Mutating a nanobody against a Priestia DUF3168 protein

The starting design is a nanobody that sits against two helices and neighbouring loops of a DUF3168 domain-containing protein from Priestia. Structures and binding effects alike are computed from modelled complexes, not measured. Residues are numbered sequentially along each chain, without an antibody numbering scheme.

Target: MSIYSVVMSTLKPLGIPTFPITKRGNHETYITFFLYDDTAAFIADDKEQKTAYYVQVDVWTKDALVFTELYEKVRQTLIGAGFGRGRPSPDLYEEDTQIYHKGLRFYYVLKQ

Starting nanobody: QVQLVESGGGLVQPGGSLRLSCAASGFTFSDYAMNWYRQVPGQGLEWVTSIDSGGDIFYADSVKGRFTVSRDNPKSTVSLQMNSLKPEDTGVYYCMAITYYRRLREHWGQGTQVTVSS

Folding the sequences together gives this model.
């Protein structure tokens, strides 16, 4: 199971177009995600090798009214699926396209 | 009043088929993504499949190739055709509707029991 597969299956129930790295097509509301840091391999106490993946999930929408509810739902959904919170990311607004944008950072641990 | 009502559950032998239906009322159905979840005994809630407002379809790996989801917007229904059923498919199946149009709204049905046993 890849980290990309884990992210996709976690977010699909939200019914929001979700893309690795960059969106495809013309959407007013969508999600993108990418690995924002190097992976970290480590040995657990049971000597099982595990890998931590650092994932940034970006929420994009032209709808100011739904923006806060949307990224909070995305955050809750990922936390509920076993993602840990990562470092805070900056909030952004894209003036050229007039789209609200929130980056959310997480980590997820997979067994090797 | 908002309602989601699942039906079509029952007892079926391994290898058999069932068709679940979810009837929706009280909201603009075409604005919502529709989901099927299941509650498996001894486990948490598991996502099964989604069909979004645009008709794009997604499946959990465990059901791909065996389950088919569809929606009928004029009738405000979503259906789940379940083929090649296995004992591990046993559980309570819930219909869930979610939209982000104008604001985030989420609605859940009460569930229908599916039992796969010989």

At the end of one helix, the target's Pro13 is surrounded by the nanobody's Asn35, Tyr37 and Trp47, and Asn35 hydrogen-bonds to its backbone. Trp47 also rests on the target's Ser9 and Lys12, and Phe58 on Lys12. In the nanobody's third binding loop, CDR3, Ile98 meets the target's Leu14, while Tyr100 lies against Ile16 and Thr29. Further along that loop, Arg103, Leu104 and Glu106 face Glu69 and Lys73 on the target's other helix.

What does R103F do in CDR3? Predicted affinity falls. The nanobody's Arg103 forms a salt bridge with the target's Glu69, whereas phenylalanine only grazes Val66 and Glu69. An uncharged ring cannot pair with a carboxylate, and it seems to gain too little packing to compensate.

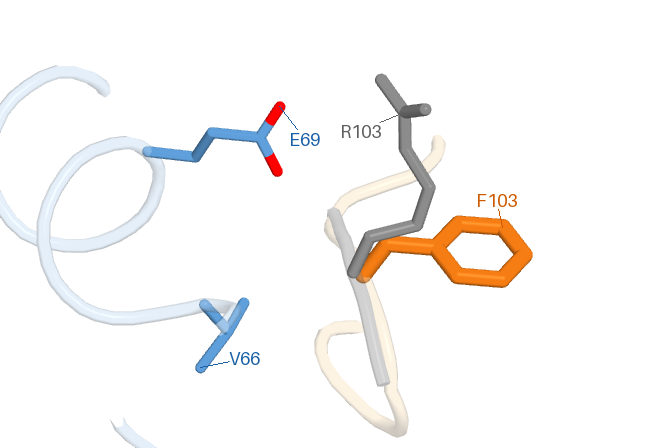
R103F beside Val66 and Glu69, with the old side chain gray, the new one orange and target residues blue. The close-ups each come from a single predicted structure, whose polar contacts are dashed; some don't hold up in repeat predictions, and the text doesn't count them.

How does N35H, in CDR1, fare? Predicted binding is much weaker. Asn35 rests on the target's Pro13 and hydrogen-bonds to its backbone, but the histidine variant cannot be placed with confidence. Histidine can donate a hydrogen bond too, so the larger ring may simply have the wrong geometry.

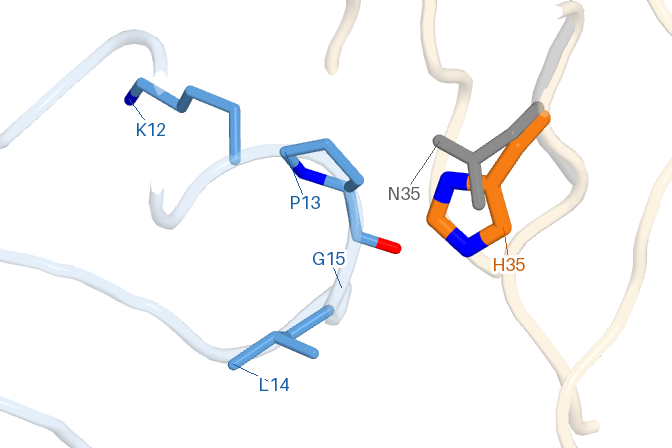
N35H laid onto the earlier design's pose, with the target's Lys12, Pro13, Leu14 and Gly15.

What happens with R102G in CDR3? Predicted affinity rises, and this variant becomes the best design so far. Arg102 only brushes the target's Asp63, Leu65 and Val66, and glycine makes no stable contact, so no new interaction explains the gain. Shedding a long, little-used side chain, or freeing the backbone, may help the loop settle.

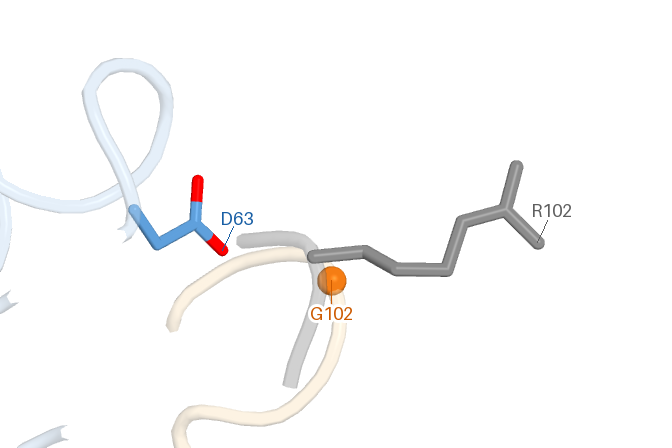
R102G with the target's Asp63.

With Gly102 carried forward, what does S50K do in CDR2? It is predicted to diminish binding sharply. Ser50 makes only light contact with the target's Lys12 and Pro13, and with lysine the model finds no reliable pose. A long side chain probably lacks room here, and its positive charge would lie near Lys12.

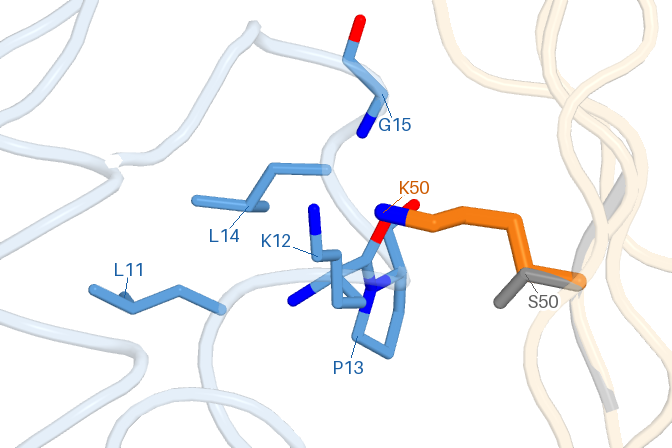
S50K laid onto the earlier design's pose, with the target's Leu11 through Gly15.

What about an aromatic ring at that position, with S50Y? Predicted binding is far weaker. Tyrosine presses against the target's Lys12, Pro13 and Gly15, where serine hardly reaches the first two. More contact need not mean a better fit, and accommodating the ring may disturb its neighbours.

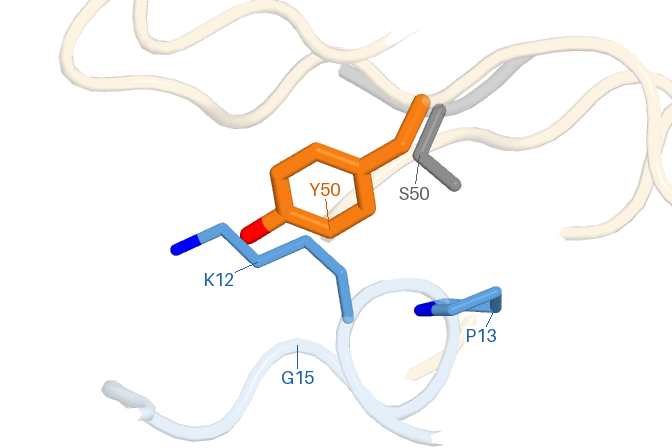
S50Y with the target's Lys12, Pro13 and Gly15.

How does E106D affect CDR3? Predicted affinity falls steeply. Glu106 forms a salt bridge with the target's Lys73, while the aspartate variant has no dependable placement. The charge is unchanged but the side chain is one carbon shorter, which suggests that reach matters.

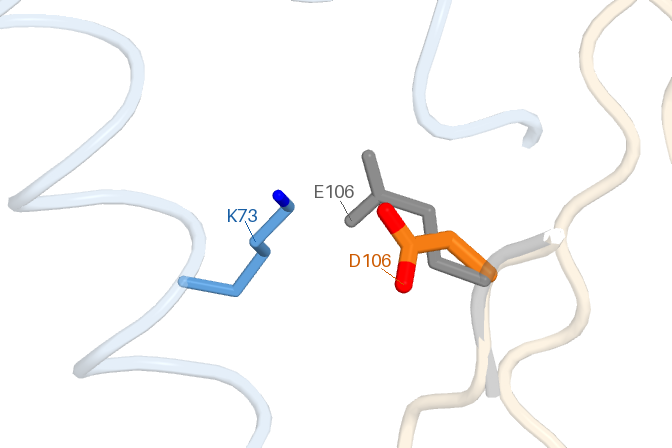
E106D laid onto the earlier design's pose, with the target's Lys73.

What comes of L104Y, in the same loop? The mutation is predicted to diminish binding greatly. Leu104 lies against the target's Glu69 and Lys73, and its backbone hydrogen-bonds to Glu69. With tyrosine the pose becomes uncertain, perhaps because a long, flat ring cannot sit where the compact leucine does.

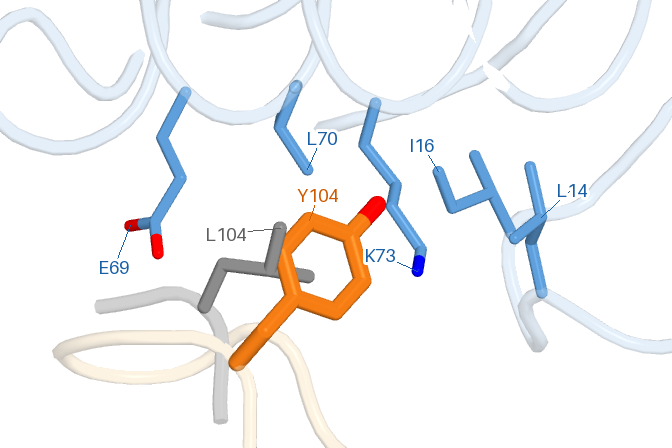
L104Y with the target's Leu14, Ile16, Glu69, Leu70 and Lys73.

What is the effect of A33R in CDR1? Predicted binding is much weaker. Ala33 just skims the target's Pro13 and Gly15, and the arginine variant yields no trustworthy arrangement. A large, charged side chain may crowd the spot where the target's helix turns into a loop.

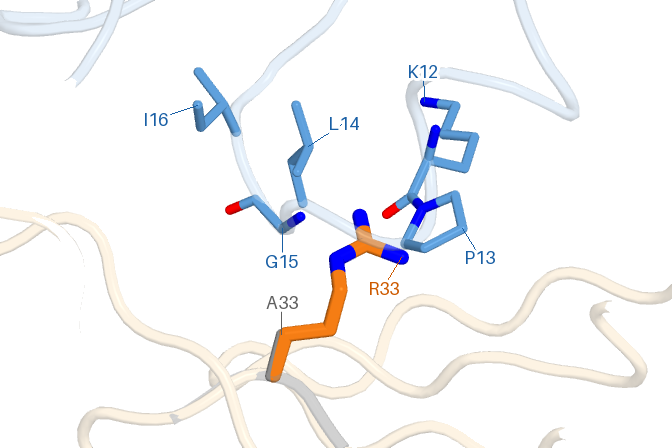
A33R laid onto the earlier design's pose, with the target's Lys12 through Ile16.

And M96Y, at the base of CDR3? Predicted affinity is essentially unchanged, so methionine stays. Met96 lightly touches the target's Pro13, while tyrosine brushes both Pro13 and Lys73. The nanobody's Ile98 also gains contact with Lys73, but these additions bring no clear benefit.

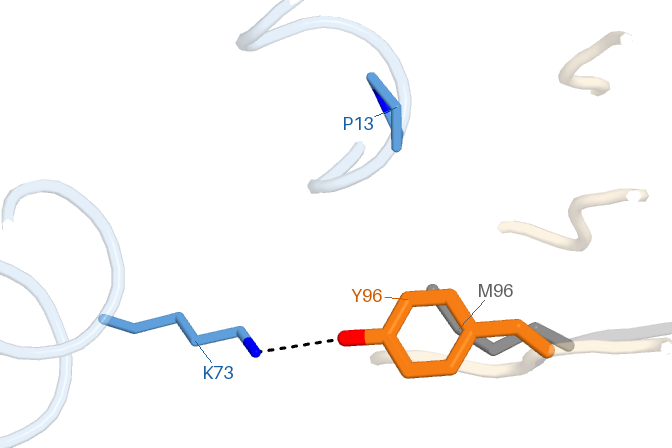
M96Y with the target's Pro13 and Lys73.

How does a small polar residue do at position 104, with L104S? Predicted affinity drops a long way, and the model cannot settle on a pose. Serine could in principle keep the backbone hydrogen bond to the target's Glu69. It lacks leucine's nonpolar bulk against Glu69 and Lys73, however, which may be what holds that backbone in place.

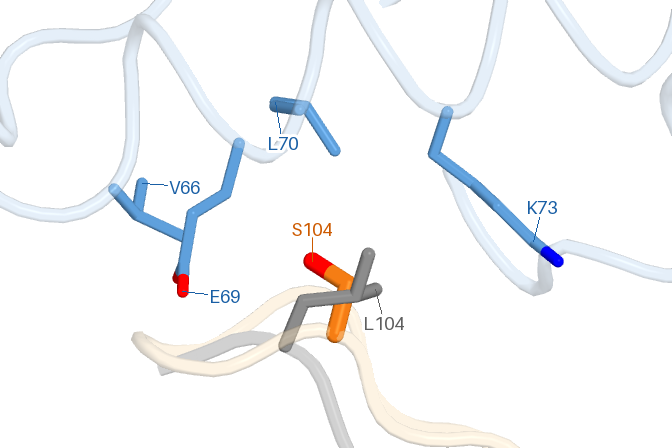
L104S laid onto the earlier design's pose, with the target's Val66, Glu69, Leu70 and Lys73.

What does Y100R do in CDR3? It is predicted to diminish binding severely. Tyr100 rests on the target's Ile16 and Thr29, whereas the arginine variant has no convincing placement. This largely nonpolar patch probably suits an aromatic ring better than a flexible, charged side chain.

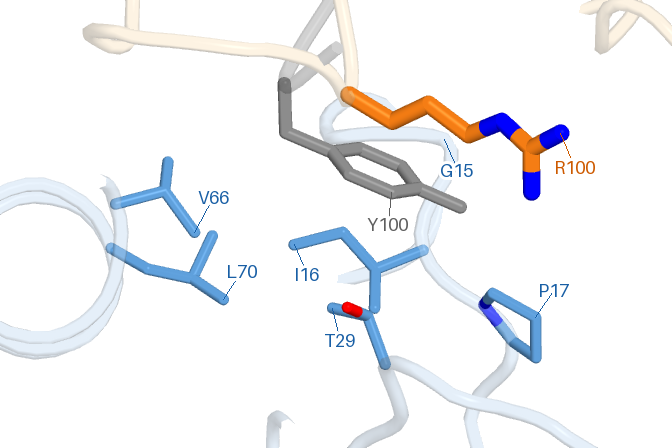
Y100R laid onto the earlier design's pose, with the target's Gly15, Ile16, Pro17, Thr29, Val66 and Leu70.

How does a negative charge fare at position 104, with L104E? Predicted binding is far weaker, and the pose is unresolved. Leucine touches both Glu69 and Lys73 on the target. Glutamate might pair with the lysine, but it would also bring like charges together at Glu69 and give up nonpolar surface.

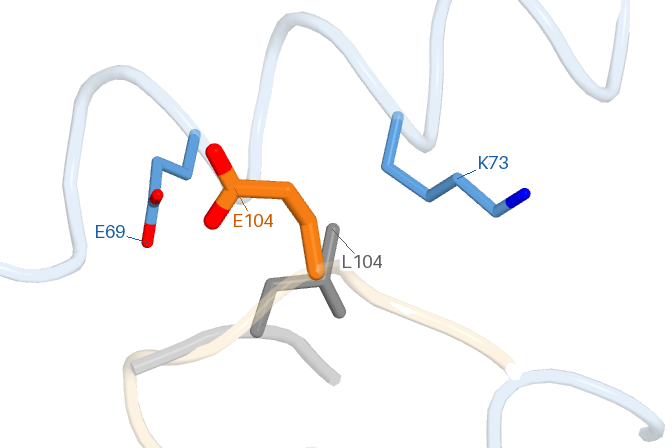
L104E laid onto the earlier design's pose, with the target's Glu69 and Lys73.

What happens at the base of CDR3 with M96I? Predicted affinity falls sharply, and the variant cannot be positioned reliably. Methionine's faint contact with the target's Pro13 hardly explains so large a loss. Since tyrosine is tolerated, isoleucine's branch next to the backbone may be the trouble, perhaps by shifting the loop.

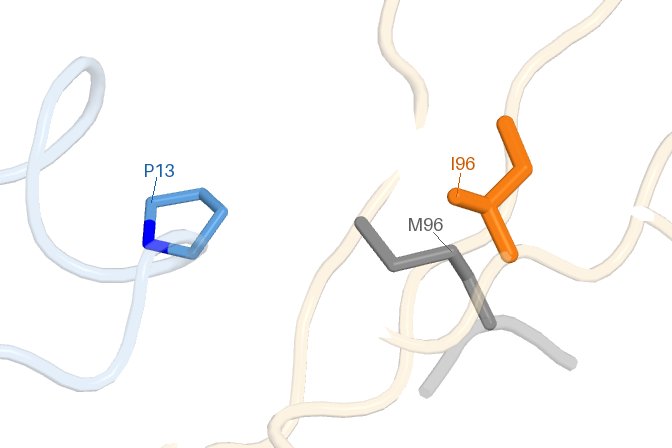
M96I with the target's Pro13.

Back in CDR2, what does S50R do? Predicted binding is much weaker. Serine's light touch on the target's Lys12 and Pro13 gives way to a complex with no well-defined pose. Arginine shares lysine's charge, but the uncharged tyrosine also fares badly, so size is the likelier common cause.

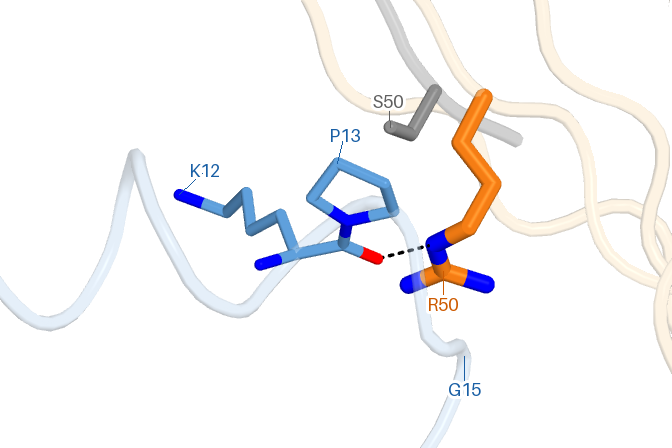
S50R with the target's Lys12, Pro13 and Gly15.

And S50V at the same position? It is predicted to boost binding, and it joins R102G in the best design so far. Valine sits snugly against the target's Lys12 and Pro13, which serine only grazes. Its short, nonpolar branches plausibly fill a small gap beside the proline ring and lysine's carbon chain, without the bulk of the other replacements.

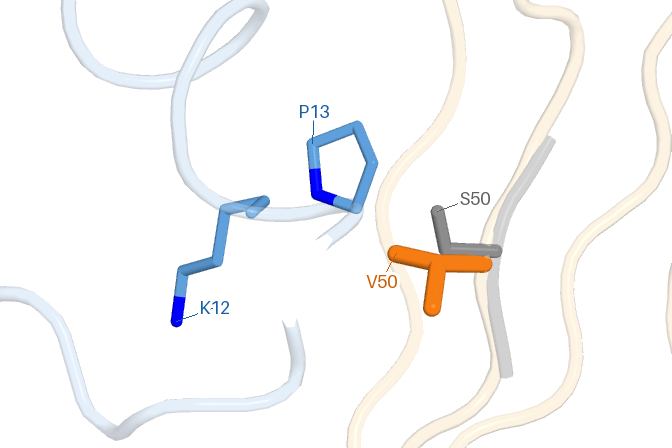
S50V with the target's Lys12 and Pro13.

With Val50 and Gly102 in place, how does L104R fare? Predicted affinity falls heavily. Leucine's contacts with the target's Glu69 and Lys73 give way to an uncertain pose. Arginine could attract Glu69 but would repel Lys73. Together with the tyrosine, serine and glutamate variants, this suggests the site needs a medium-sized hydrophobic side chain.

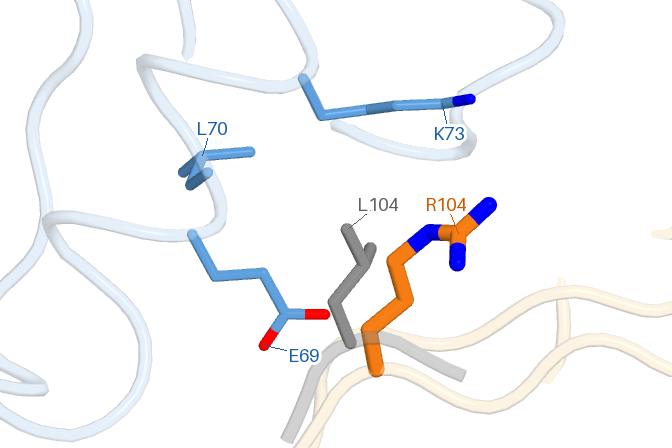
L104R with the target's Glu69, Leu70 and Lys73.

What does M96I do now that Val50 is present? Predicted binding is again far weaker. Methionine brushes the target's Pro13, and isoleucine keeps no consistent contact with the target. That small change still does not explain the loss, so an indirect effect on CDR3 remains plausible.

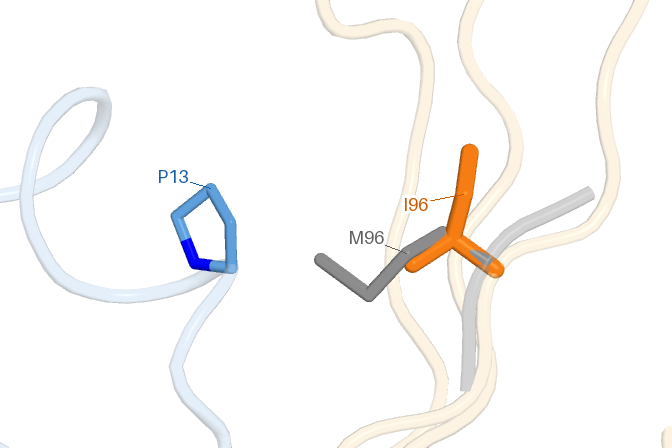
M96I with the target's Pro13.

The best design overall is S50V/R102G. Its predicted binding is much stronger than the starting design's, though the modelled interface is only moderately confident.

Final nanobody: QVQLVESGGGLVQPGGSLRLSCAASGFTFSDYAMNWYRQVPGQGLEWVTVIDSGGDIFYADSVKGRFTVSRDNPKSTVSLQMNSLKPEDTGVYYCMAITYYGRLREHWGQGTQVTVSS

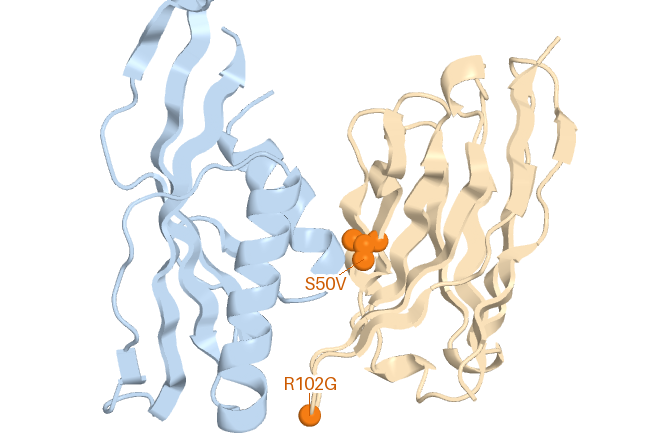
The final complex, with the target pale blue, the nanobody pale orange and the side chains that differ from the start as orange spheres.

So what does this target want from a binder? Around its Lys12 and Pro13, the predictions favor a close fit: asparagine at nanobody position 35 to hydrogen-bond with the backbone, the small, nonpolar valine at 50, and alanine over arginine at 33. Trp47, Phe58 and Ile98 add packing along that helix, though no variant tests them. Against the target's Ile16 and Thr29, they favor keeping the aromatic Tyr100.

On the other helix, the predictions favor Arg103 pairing with the target's Glu69, Glu106 reaching its Lys73, and the hydrophobic Leu104 lying against both. Position 102 does better as glycine than as arginine, and position 96 accepts methionine or tyrosine. They argue against bulky residues at 33 and 50, histidine at 35, isoleucine at 96, removing or shortening the salt-bridging side chains, and swapping Leu104 for anything polar, charged or much larger.